# Side-chain edits in a minibinder against a Shewanella DUF1488 domain-containing protein

Target sequence: MNQSVIFGDSCQWDTDRSSVHFVAQQQGMTIDCYINLAALLALSGLEEAQPQQVIALFEQFRFDIEDRAQELIDQEAVDEQGCLVINSI

Starting binder sequence: SLRAAYRRLLRRVYRRARELNPEHREEIERWLRRLENYPFDEEDVRMLERFVNSPQNDEEFVEQFYRFIDELREHRRRIRREREERERQ

The site on the target spans a helical stretch from E59 to E71, where F63 lies among the acidic D64, E66, D67 and E71. It also takes in F7 to D9, A42, L43 and the C-terminal I89. The 89-residue binder approaches with helix 2, the loop after it and helix 4. All structures and binding outcomes here come from computation, not measurement.

## 1. R77N

R77N, in binder helix 4, is predicted to impair binding severely. The arginine forms salt bridges with target D67 and E71, whereas the variant cannot be placed reliably. Asparagine probably lacks the charge and reach to replace it, and the starting design remains the running best.

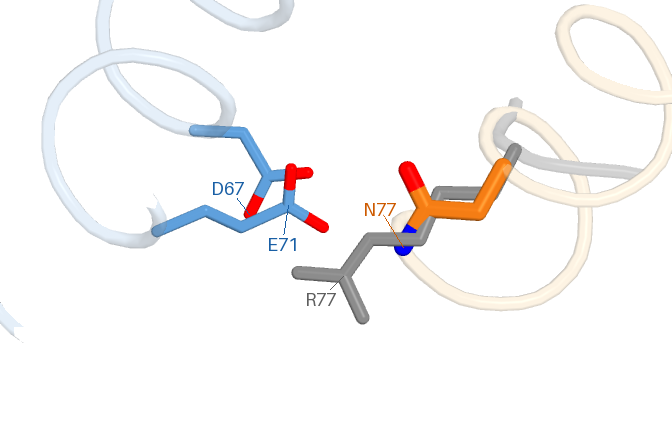
R77N near target D67 and E71, with the old side chain gray, the new one orange and target residues blue. Dashes in these pictures mark polar contacts in a single prediction; only those that persist from model to model count as bonds in the text.

## 2. E84R

E84R, further along helix 4, is predicted to improve binding. The glutamate only grazes target I89, while arginine rests against it and hydrogen-bonds to its backbone, despite the like charge of target R68 nearby. Binder R80 also gains a salt bridge to target E71. Removing a negative charge near an acidic surface may help, and the edit is carried forward.

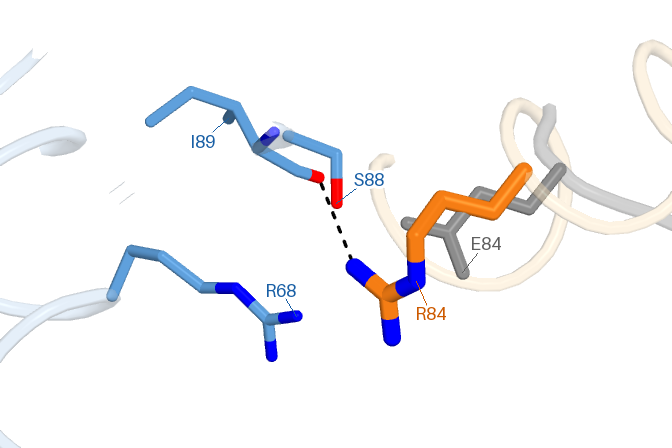
E84R near target R68, S88 and I89, with the old binder overlaid on the new pose.

## 3. Y38W and R80E

Together, Y38W in the loop and R80E in helix 4 are predicted to impair binding sharply. Binder Y38 lies against target F63, and R80 pairs with target D64, D67 and E71. The variant has no dependable pose. Charge repulsion is a plausible cause, but so is the bulkier ring, and neither edit is kept.

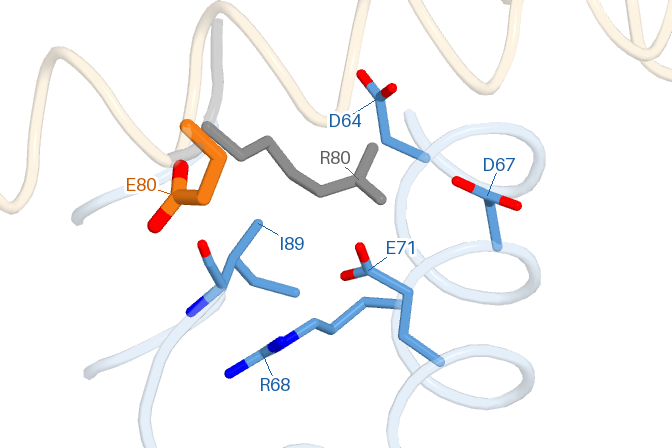
R80E near target D64, D67 and E71, with the variant overlaid on the earlier pose.

## 4. W31Q and R73L

Combining W31Q in helix 2 with R73L in helix 4 is predicted to impair binding greatly. Glutamine gives up the tryptophan's contact with target F63. Leucine still touches target F63 and D67 but cannot form the arginine's salt bridge. Binder R33 and R34 also lose target D9. Either edit could be responsible, and both are dropped.

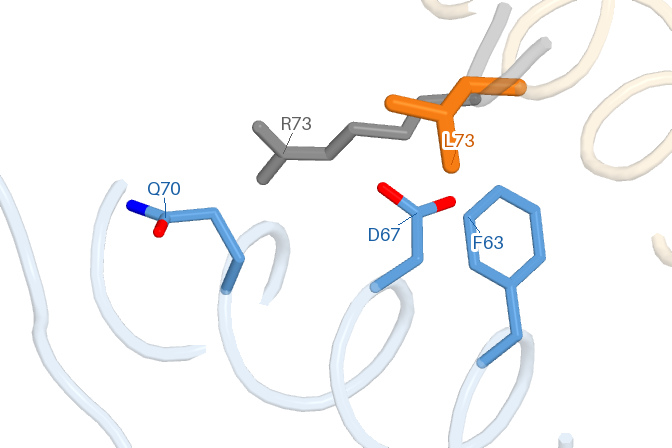
R73L near target F63, D67 and Q70.

## 5. R77E

The charge reversal R77E is predicted to impair binding heavily and is discarded. Where arginine pairs with target D67 and E71, glutamate makes no lasting contact, and binder R80 loses E71 too. Alongside R77N, this suggests that position 77 needs positive charge.

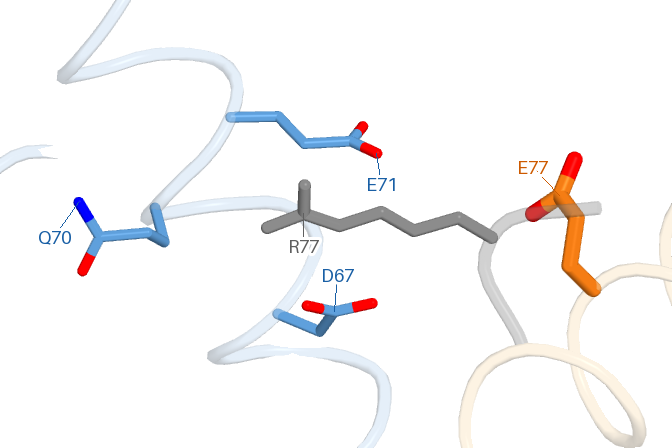
R77E near target D67, Q70 and E71.

## 6. R77F and R83I

A large impairment of binding is predicted for R77F with R83I, both in helix 4. Phenylalanine only brushes target D67 and E71, with no salt bridges, and isoleucine forfeits the hydrogen bond from binder R83 to the backbone of target A42. The result fits the other edits at 77, although R83I may contribute. The running best stands.

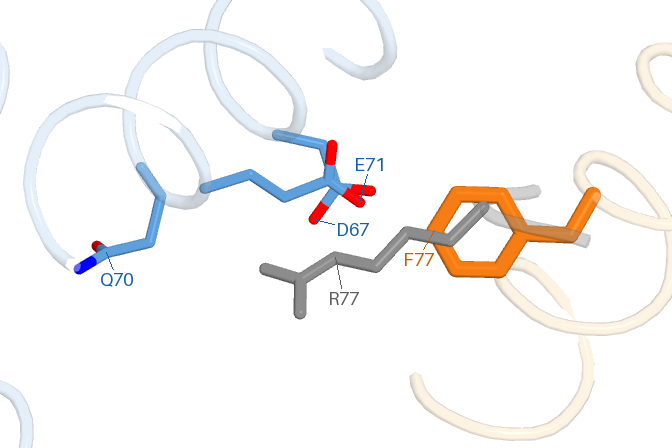
R77F near target D67, Q70 and E71.

## 7. Y38M

The loop edit Y38M is predicted to improve binding and joins E84R in the running best. Methionine, like tyrosine, lies against target F63, but binder I69 and R76 now touch that ring too. A slimmer, flexible side chain may let its neighbors close in. This appears to outweigh the loss of binder R80's bridge to target E71 and binder R83's bond to target A42.

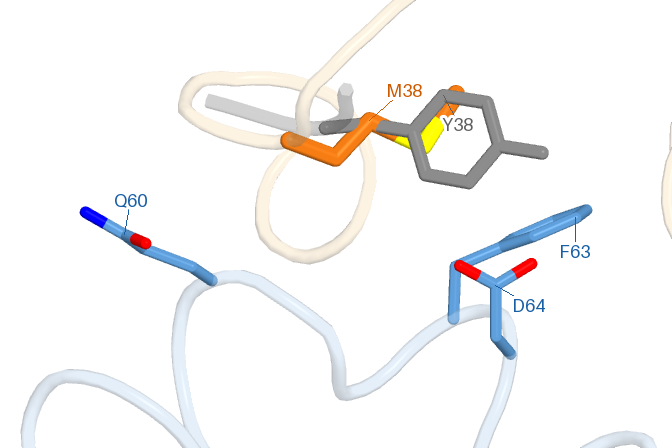
Y38M near target Q60, F63 and D64.

## 8. H24Y and R80H

H24Y in helix 2 with R80H is predicted to leave binding about the same. Neither residue at binder position 24 engages the target. Histidine 80 gives up salt bridges to target D64 and D67, but hydrogen-bonds to D64 and stays against target L43 and I89, which may compensate. The pair is not adopted.

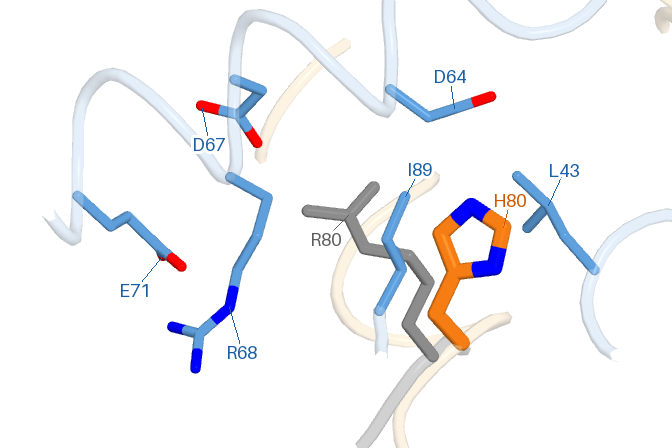
R80H near target L43, D64, D67 and I89.

## 9. R34D and R84W

R34D in helix 2 with R84W is predicted to impair binding markedly, and the pose shifts. Binder R34 pairs with target D9 and E66 and touches F63. Aspartate loses these interactions and puts a like charge beside E66, while tryptophan 84 loses contact with target I89. Repulsion may contribute, though the effects cannot be separated. Both edits are discarded.

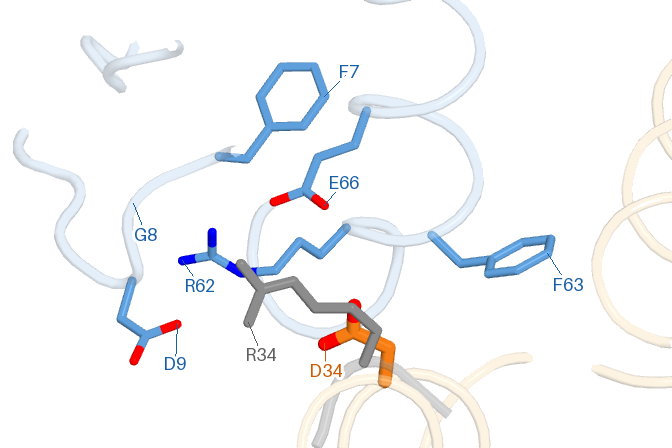
R34D near target D9, R62, F63 and E66.

## 10. R34I and N37V

R34I with N37V, both in helix 2, is predicted to improve binding. Isoleucine keeps contact with target R62 and F63 without placing a positive charge next to R62. The arginine's salt bridges disappear, but binder R30 takes over target D9 and hydrogen-bonds to the backbone of F7 and G8. Valine 37, like asparagine, only skims the target around Q60. Neither edit can be credited alone, and both are carried forward.

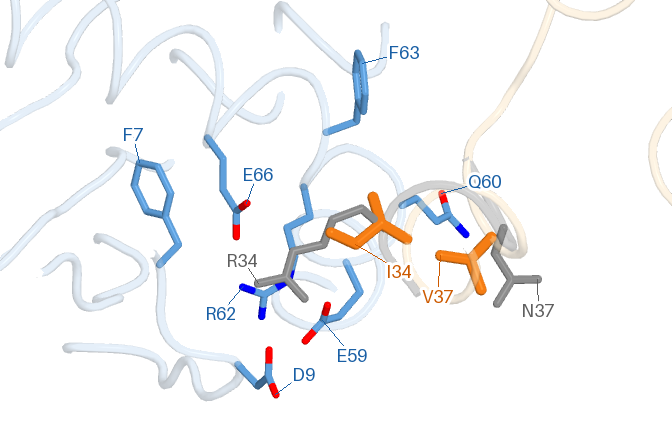
R34I and N37V near target D9, Q60, R62 and F63.

## 11. V37W and R80Y

Pairing V37W with R80Y is predicted to impair binding severely. Binder V37 sits at the fringe, by target E59 and Q60, while R80 bridges to target D64 and D67. No trustworthy pose emerges with the aromatic replacements. Bulk at either position or lost charge could explain this, and the running best is unchanged.

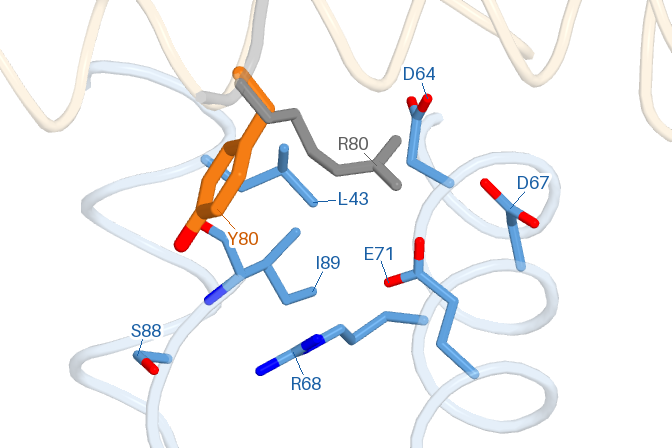
R80Y near target L43, D64, D67 and I89, with the variant overlaid on the earlier pose.

## 12. R8E

R8E, in helix 1, is predicted to have little effect on binding and is not retained. Neither side chain makes a persistent target contact, which probably explains why this charge reversal is tolerated.

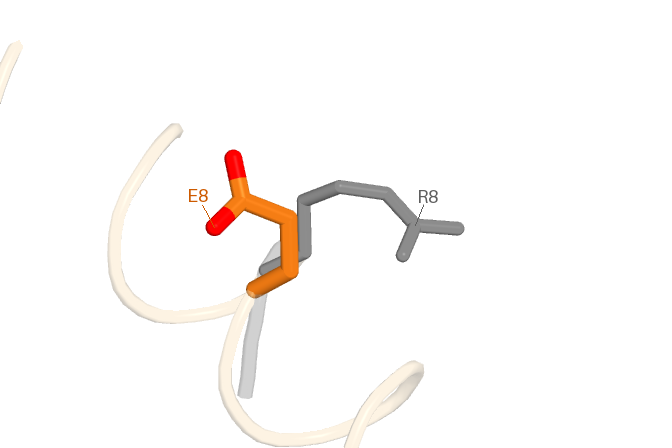
R8E, with no target residue close enough to be drawn.

## 13. L72W and R83E

L72W with R83E, both in helix 4, is predicted to impair binding greatly. Binder L72 rests on target F63, and R83 now hydrogen-bonds to the backbone of target I89. The variant's placement is uncertain. Tryptophan may crowd F63, or glutamate may be repelled by the target's C-terminus. Neither edit is kept.

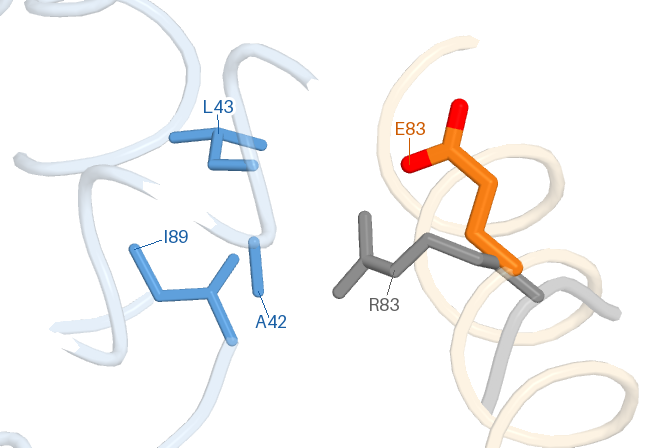
R83E near target A42, L43 and I89, with the variant overlaid on the earlier pose.

## 14. I34L

Predicted binding is essentially unchanged by I34L. Leucine touches target R62 and F63 just as isoleucine does, suggesting that the branching pattern matters little here. The running best keeps isoleucine.

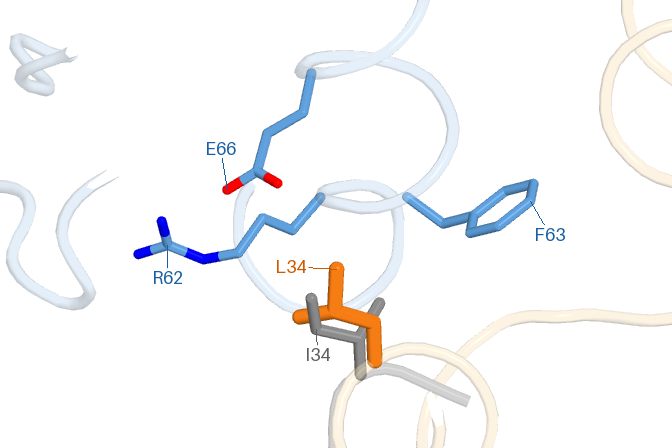
I34L near target R62, F63 and E66.

## 15. P39Y and R73F

The loop edit P39Y with R73F is predicted to impair binding sharply. Binder P39 lies on target Q60 and F61, and R73 covers target F63 while pairing with D67. The variant yields no reliable pose. Losing that salt bridge or the proline's hold on loop shape could be the cause, and both edits are dropped.

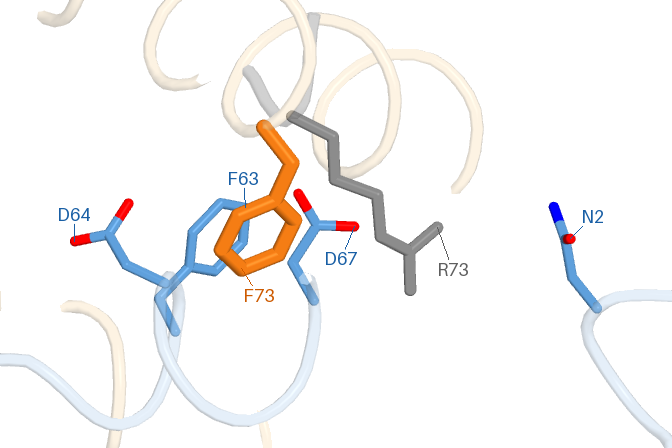
R73F near target F63, D64 and D67, with the variant overlaid on the earlier pose.

## 16. R83T

R83T is predicted to make no appreciable difference to binding and is not adopted. Threonine loses the hydrogen bond to the backbone of target I89, so that bond seems dispensable. This hints that the predicted losses with R83I and R83E arise from their partner edits or the particular replacements.

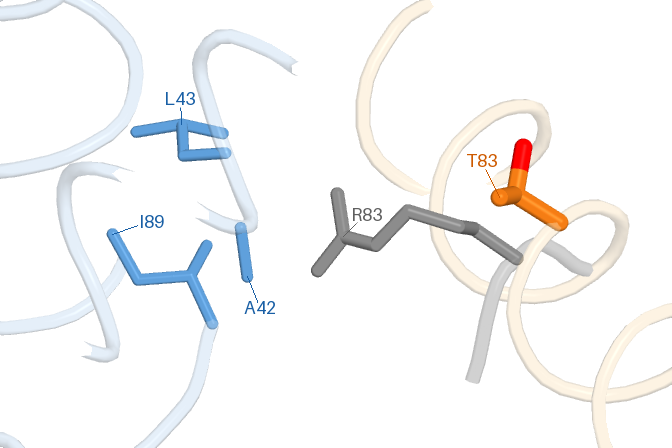
R83T near target A42, L43 and I89.

## 17. R80M

R80M is predicted to impair binding severely and is discarded. Arginine lies against target L43 and I89 and pairs with D64 and D67, whereas the methionine variant cannot be positioned with confidence. Since histidine is tolerated alongside H24Y, position 80 seems to need a polar partner for D64, and nonpolar length alone appears insufficient.

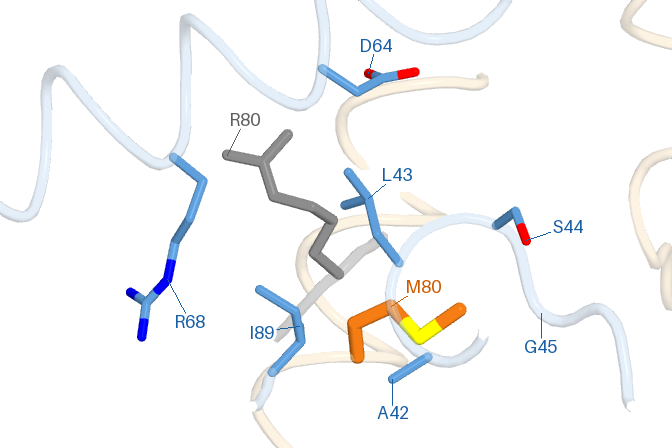
R80M near target L43, D64 and I89.

## The resulting design

The best design overall comes from variant 10 and carries R34I, N37V, Y38M and E84R. It is predicted to bind much better than the starting design, with a confidently modelled interface.

Final binder sequence: SLRAAYRRLLRRVYRRARELNPEHREEIERWLRILEVMPFDEEDVRMLERFVNSPQNDEEFVEQFYRFIDELREHRRRIRRERRERERQ

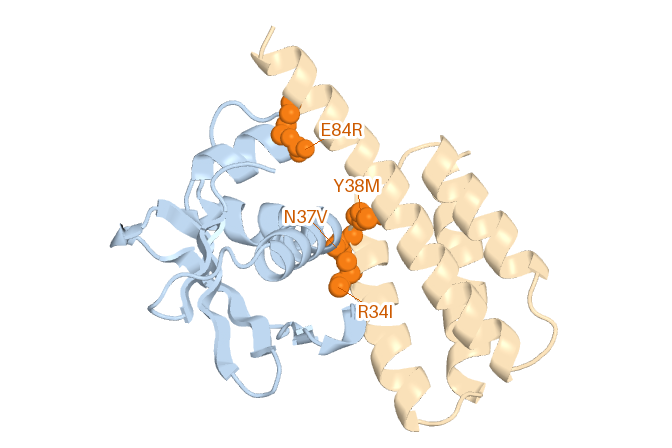
The final complex, with the target pale blue, the binder pale orange and side chains that differ from the start as orange spheres.

## What this target wants from a binder

The predictions favor a nonpolar enclosure around target F63, formed by binder W31, I34, L35, M38, I69 and L72, with P39 on target Q60 and F61. Methionine is preferred to tyrosine at 38, and isoleucine or leucine suits 34, where the accompanying R30 reaches target D9 and E66.

They also favor arginines at binder positions 73, 76, 77 and 80, facing target D64, D67 and E71. Single edits support this most clearly at 77 and 80, although histidine can apparently serve at 80. Arginine is preferred to glutamate at 84, even though it has no steady contact in the final model. Positions 8 and 24 appear permissive, and 83 accepts threonine.

The predictions argue against replacing R77, placing methionine at 80 or turning acidic side chains toward the target's acidic residues. New bulky aromatics at the interface also accompany large predicted losses, but always alongside another edit, so that caution is less certain.